User: The target is a 14-3-3 domain-containing protein from Lithocarpus litseifolius: MAVAASAREENVYMGKLAEQAQRYEEMVEFMEKVSAAVKSKELTIEERNLLSVAYKNVIGARRALWRIISSIE

The starting design is an 81-residue minibinder: PPPSPRQRRDIAALAARIRAKVADRSLPPGDRAEARDIYLDFLEAVEYVKQSPYAVPRTFDIVRDAWANELDGRIERVRSR

Where do they meet?

Expert: The binder's second and third helices and their connecting loop cover a helical patch around target Tyr55 and Ile59. Target Lys56, Arg62 and Arg63 make one side positive, while Glu29 and Glu32 make another negative. All structures and binding effects here are computed estimates, not measurements.

User: In helix 2, binder Leu40 touches target Arg63, while Asp41 forms a salt bridge with it and touches target Ile59. What does L40M+D41L do to the strength of the complex?

Expert: It is predicted to weaken it greatly. Met40 makes no steady contact, and Leu41 touches both target residues but cannot pair with the arginine's charge, a likely cost.

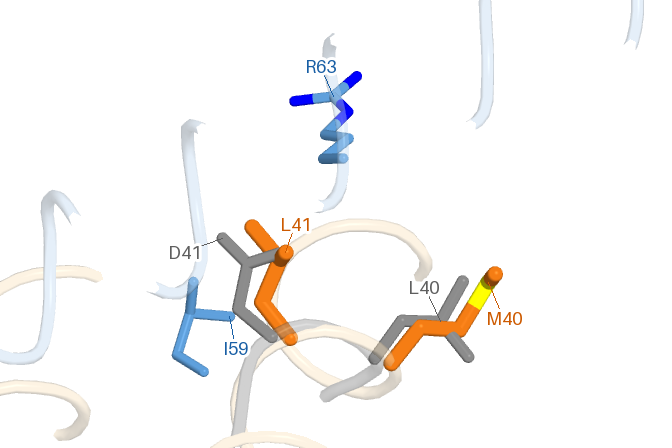
L40M+D41L beside target Ile59 and Arg63, with old side chains gray, new ones orange and target residues blue. Throughout, dashed lines are the polar contacts of just the one model drawn; only those that persist from model to model count as bonds in the text.

User: Binder Glu44 pairs with target Arg62, and Tyr48 lies against target Tyr55, Val58, Ile59 and Arg62. Does E44D+Y48F weaken the interaction?

Expert: Yes, the modelled interaction weakens. Phe48 keeps those contacts and adds target Val28, but Asp44 loses the salt bridge, probably because it is too short.

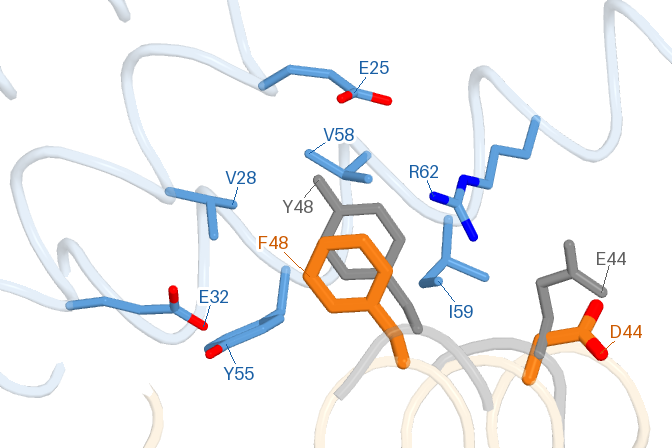
E44D+Y48F near target Val28, Tyr55, Ile59 and Arg62.

User: Binder Tyr54, in the loop, touches target Glu29 and Glu32, and Val63, in helix 3, touches target Tyr55. Does Y54K+V63A bind more tightly or loosely than the parent?

Expert: Far more loosely, by prediction, with no reliable placement on the target. Losing a ring and shrinking a hydrophobic side chain may both remove packing.

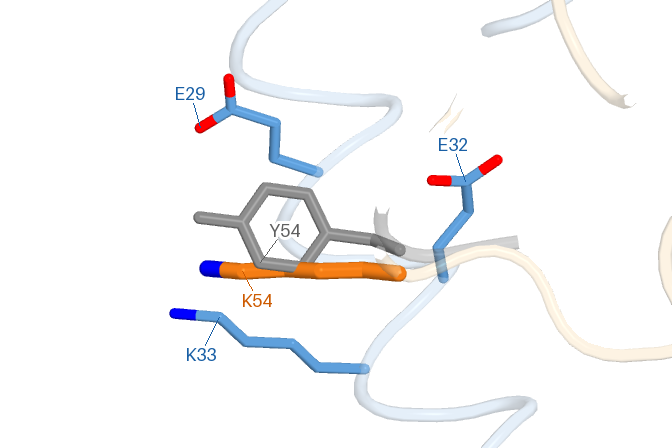
Y54K near target Glu29, Glu32 and Lys33.

User: Binder Leu40 and Glu44 meet target Arg63 and Arg62, respectively. Does L40F+E44K reduce binding?

Expert: Yes, predicted binding falls sharply, and the arrangement is uncertain. Lys44 would put a positive charge beside the arginines, plausibly turning attraction into repulsion.

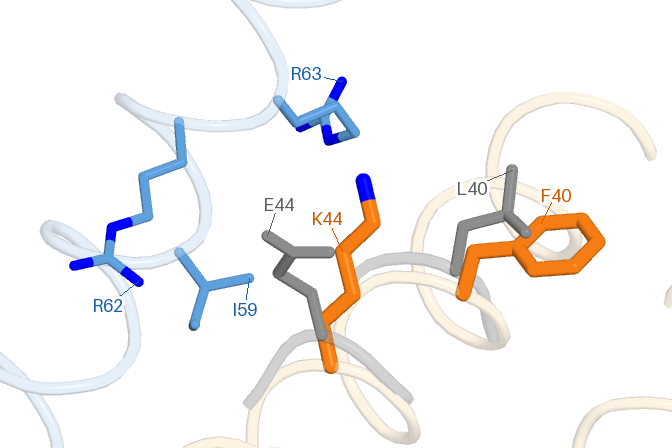
L40F+E44K beside target Ile59, Arg62 and Arg63.

User: How does L40I+Y48V change affinity, given binder Leu40's contact with target Arg63 and Tyr48's place on the central patch?

Expert: It is expected to lower it greatly. No dependable complex emerges, perhaps because valine cannot span the surface that tyrosine covers.

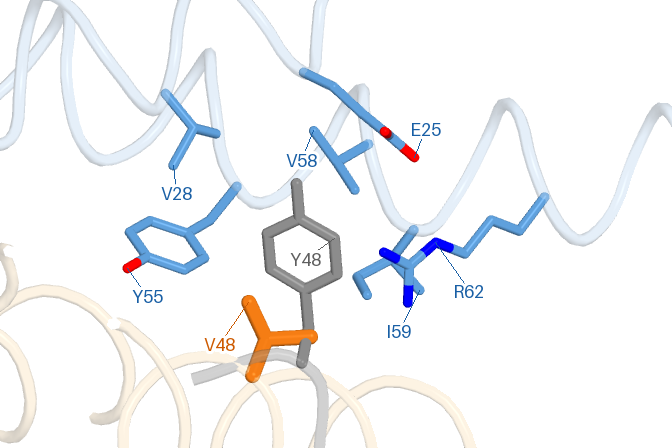
Y48V facing target Tyr55, Val58, Ile59 and Arg62.

User: Binder Asp41 and Glu44 pair with target Arg63 and Arg62. Would binding be better or worse after D41Y+E44L?

Expert: Much worse in the prediction, which finds no convincing fit. The likely reason is that both arginines lose an acidic partner.

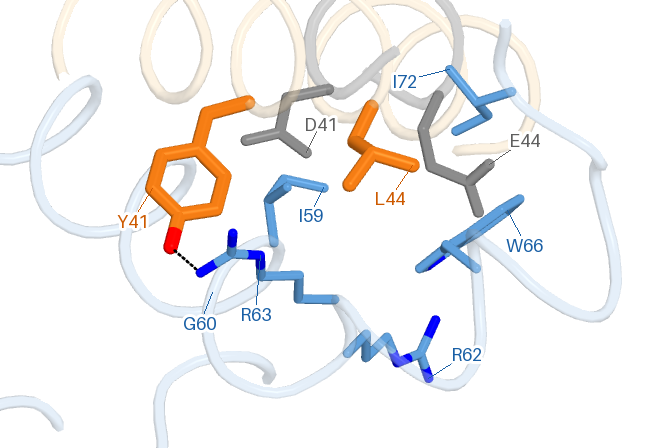
D41Y+E44L near target Ile59, Arg62, Arg63 and Trp66.

User: Binder Glu70, in helix 3, pairs with target Lys56, as Glu44 does with target Arg62. What does E44Q+E70I do to the complex?

Expert: Its computed strength drops steeply. Gln44 still touches target Ile59 and Ile70 touches target Lys56, but both salt bridges vanish, suggesting that contact cannot substitute for charge.

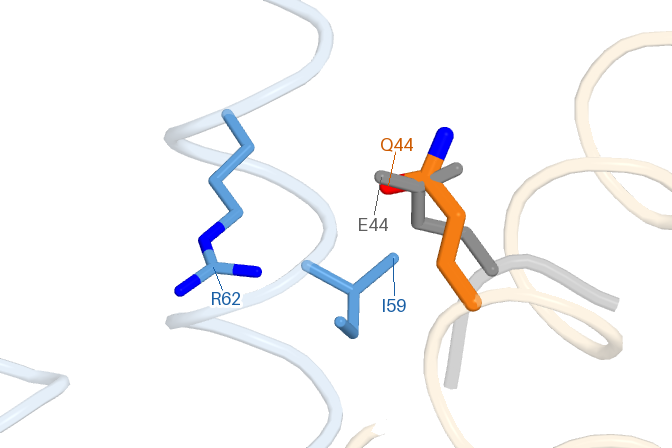
E44Q beside target Ile59 and Arg62.

User: Binder Ala66 rests on target Ser52, near Glu70's bridge to target Lys56. Does A66L+E70R weaken the interaction?

Expert: Yes, severely, as modelled. Leu66 adds target Leu51, but Arg70 only grazes target Lys56, and binder Ala45 and Tyr48 leave target Ile59. Repulsion and crowding could both contribute.

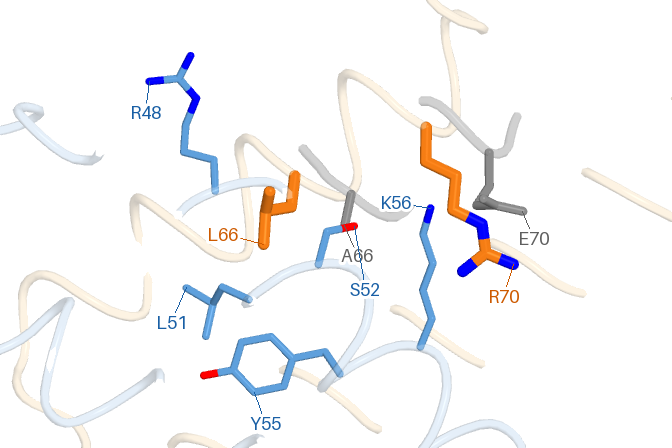
A66L+E70R near target Leu51, Ser52 and Lys56.

User: Binder Tyr48 covers the central patch, while Arg58, in helix 3, brushes target Lys39. Is Y48K+R58K tighter or looser than the parent?

Expert: Neither; predicted binding is similar, so the starting design remains the parent. Lys48 touches target Val28, Tyr55 and Val58 and pairs with target Glu25. That may offset placing Lys48 near target Arg62 and Lys58 near target Arg48.

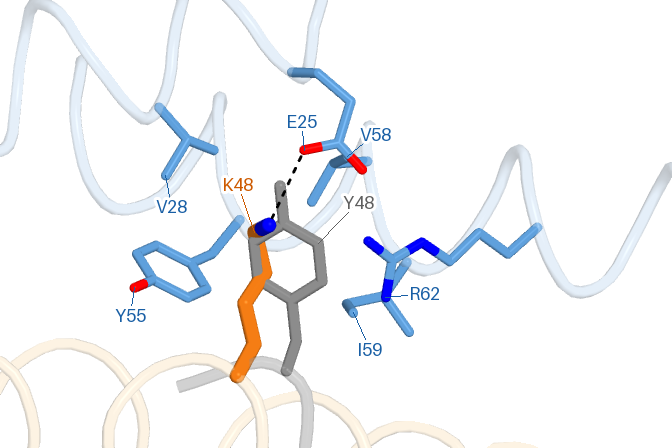
Y48K among target Glu25, Val28, Tyr55 and Arg62.

User: Binder Asp37, in helix 2, pairs with target Arg63, while Asn69, in helix 3, has no steady contact. Does D37S+N69D reduce binding?

Expert: No, predicted binding increases, and this design becomes the parent. Neither new residue holds the target steadily, though binder Arg58 gains a hydrogen bond to target Ser35 and Thr59 settles against target Glu32. The local contacts don't explain the gain.

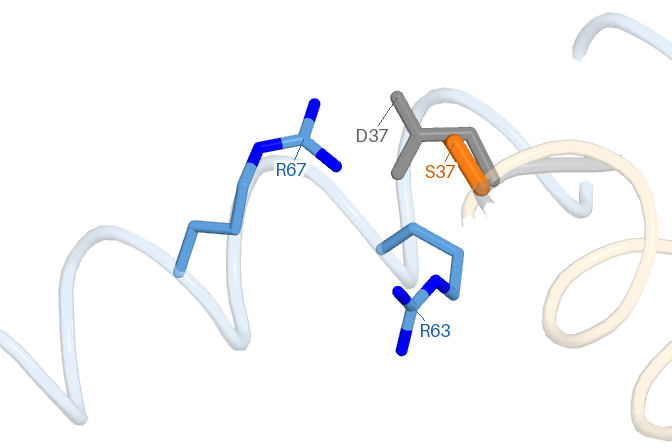
D37S near target Arg63 and Arg67.

User: Binder Ala55, in the loop, skims target Glu32 and Tyr55, and Tyr48 still covers the central patch. How does Y48T+A55I change affinity?

Expert: Computed affinity falls a long way, with no trustworthy placement. Threonine, like valine, may be too short at 48, and Ile55 may crowd the loop.

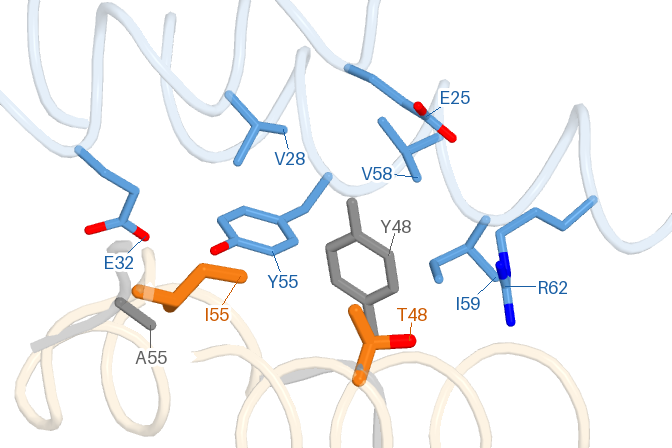
Y48T+A55I laid onto the parent's pose, near target Glu32, Tyr55 and Ile59.

User: Binder Val49 touches target Tyr55, and Ile62 touches target Leu51. Would V49I+I62M bind better or worse?

Expert: Far worse, according to the prediction, and the docking is unresolved. These helix positions may need particular shapes, but there are no reliable contacts to confirm that.

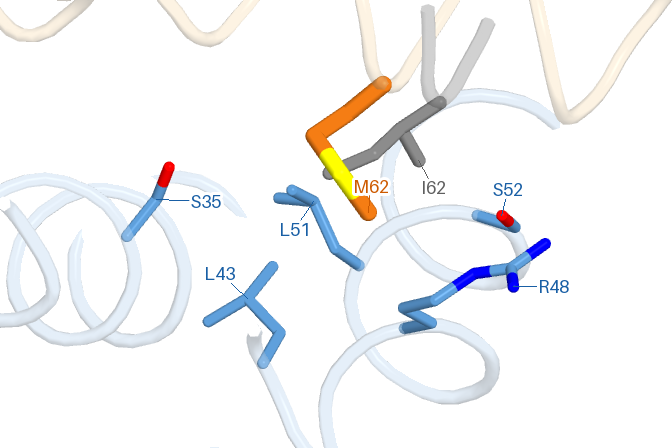
I62M near target Leu43, Arg48 and Leu51.

User: Binder Arg58 hydrogen-bonds to target Ser35 and the backbone of target Val38 and Lys41. Its neighbour Thr59 bonds to target Glu32 and touches target Tyr55. What does R58Q+T59N do to the complex?

Expert: It strengthens the modelled complex, and both replacements join the parent. Gln58 lies against target Ser40 and Leu43, Asn59 hydrogen-bonds to target Ser35 and Tyr55, and binder Ser52 now bonds to target Glu32. This polar network probably fits better, though neither replacement can be credited alone.

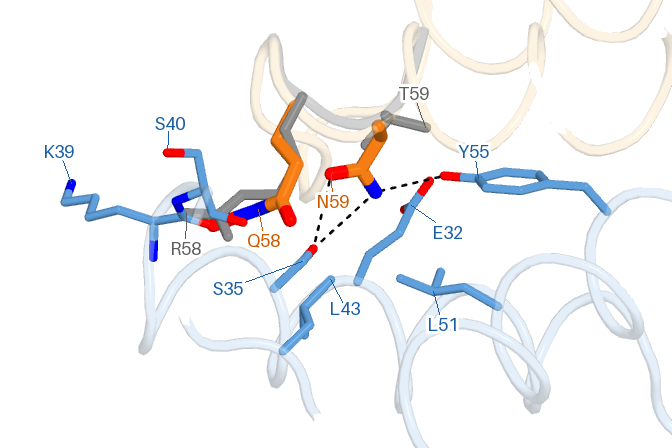
R58Q+T59N among target Ser35, Ser40, Leu43 and Tyr55.

User: Binder Pro5 and Val22, in helix 1, have no lasting target contacts. Does P5R+V22I weaken the interaction?

Expert: No, the predicted interaction is essentially unaffected, and the parent stays. Neither new residue engages the target, presumably because this helix lies outside the interface.

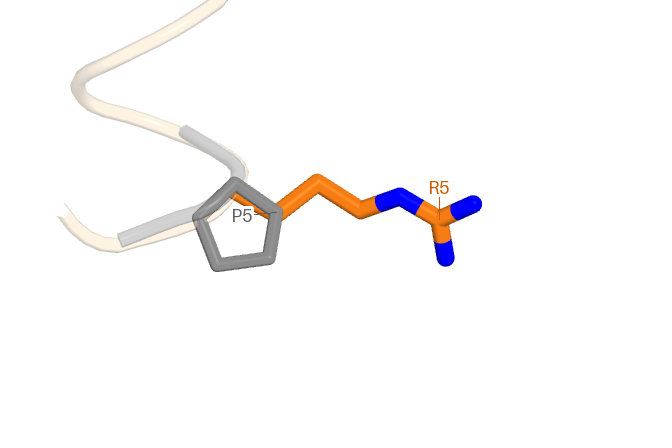
P5R, with no target residue close enough to draw.

User: Binder Ser52, in the loop, bonds to target Glu32, and Asn59 to target Ser35 and Tyr55. Does S52Y+N59I bind more tightly or loosely than the parent?

Expert: Much more loosely, as computed. Tyr52 touches target Val28, Glu29 and Glu32, and Ile59 touches target Leu51 and Tyr55. That packing apparently cannot repay the lost side-chain hydrogen bonds.

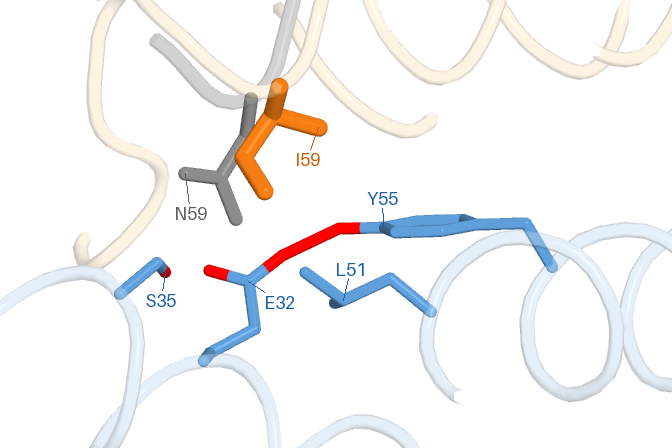
N59I near target Ser35, Leu51 and Tyr55.

User: Binder Leu40 now only grazes target Arg63, while Asp41 still pairs with it. Does L40F+D41E reduce binding?

Expert: No, predicted binding holds, though the parent is kept. Phe40 has no steady contact, and Glu41 touches target Ile59 and Arg63 without a clear salt bridge, so nearby negative charge may suffice. Tolerance of Phe40 also points to Lys44 as the earlier problem in L40F+E44K.

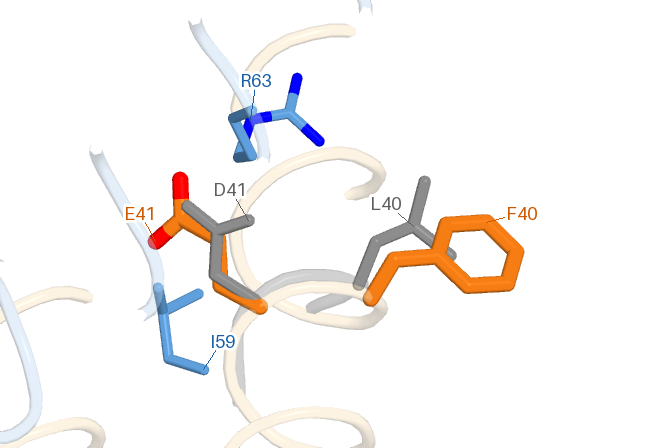
L40F+D41E beside target Ile59 and Arg63.

User: Binder Val63 touches target Tyr55, and Glu70 pairs with target Lys56. How does V63F+E70Q change affinity?

Expert: Expected affinity is far lower. Phe63 still meets target Tyr55 and Gln70 touches target Lys56 and Trp66, but the binder shifts, losing its salt bridges at 70 and 41. Added bulk, lost charge or both could be responsible.

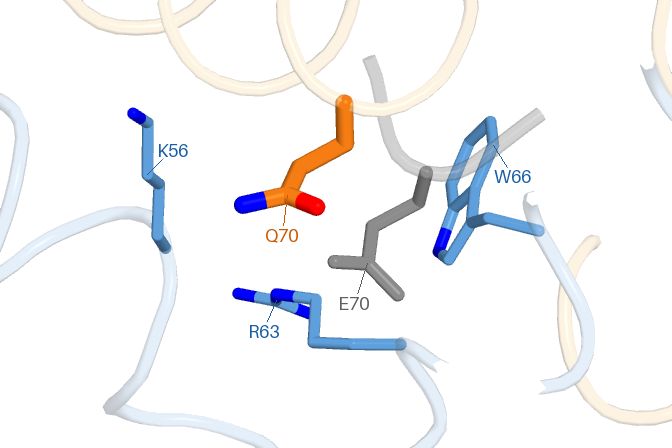
E70Q near target Lys56, Arg63 and Trp66, with the parent laid onto the new pose.

User: Binder Asp41 pairs with target Arg63, and Ile62 sits against target Arg48, Leu51 and Tyr55. Would binding be better or worse after D41I+I62Y?

Expert: Much worse, by prediction. Ile41 touches target Arg63 without pairing, and Tyr62 trades target Tyr55 for Leu43. Binder Glu44 also loses its bridge, and Ala45 and Trp67 leave target Ile59, suggesting that the disturbance spreads.

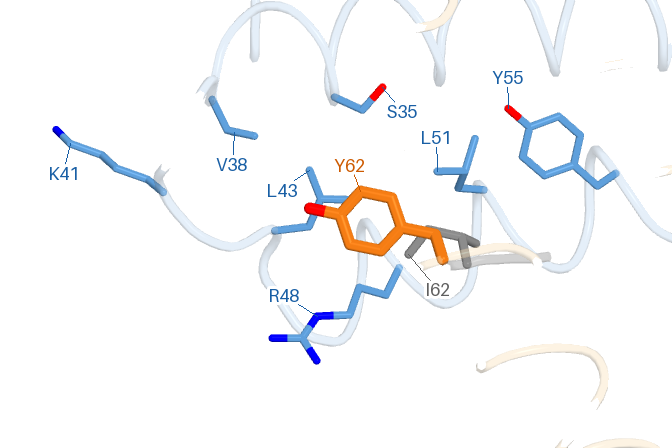
I62Y among target Leu43, Arg48, Leu51 and Tyr55.

User: Which design is best overall?

Expert: The one carrying D37S+R58Q+T59N+N69D, which has a confidently modelled interface and is predicted to bind far better than the start: PPPSPRQRRDIAALAARIRAKVADRSLPPGDRAEARSIYLDFLEAVEYVKQSPYAVPQNFDIVRDAWADELDGRIERVRSR

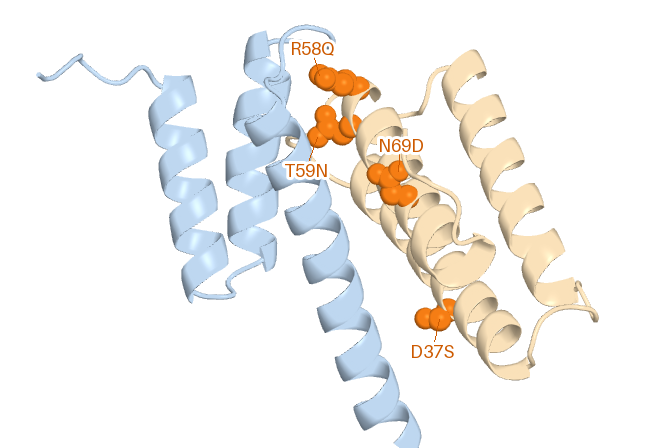
The final complex, with the target pale blue, the binder pale orange and side chains that differ from the start as orange spheres.

User: What does this target want from a binder?

Expert: The predictions favor acidic residues around a close-fitting hydrophobic centre, although paired replacements make each position's role an inference. The binder does best with Asp or Glu at 41, Glu44 and Glu70, facing target Arg63, Arg62 and Lys56, respectively. Binder Ala45, Val49, Ile62, Val63 and Trp67 cover target Leu51, Tyr55 and Ile59, and position 48 seems to need a long side chain such as tyrosine or lysine. Binder Ser52, Gln58 and Asn59 supply a polar edge, with hydrogen bonds from 52 and 59 to target Glu32, Ser35 and Tyr55.

The predictions disfavor neutralizing or reversing those three acids, putting short branched residues at 48, adding bulk at 62, 63 or 66, and trading the polar edge for hydrophobic packing.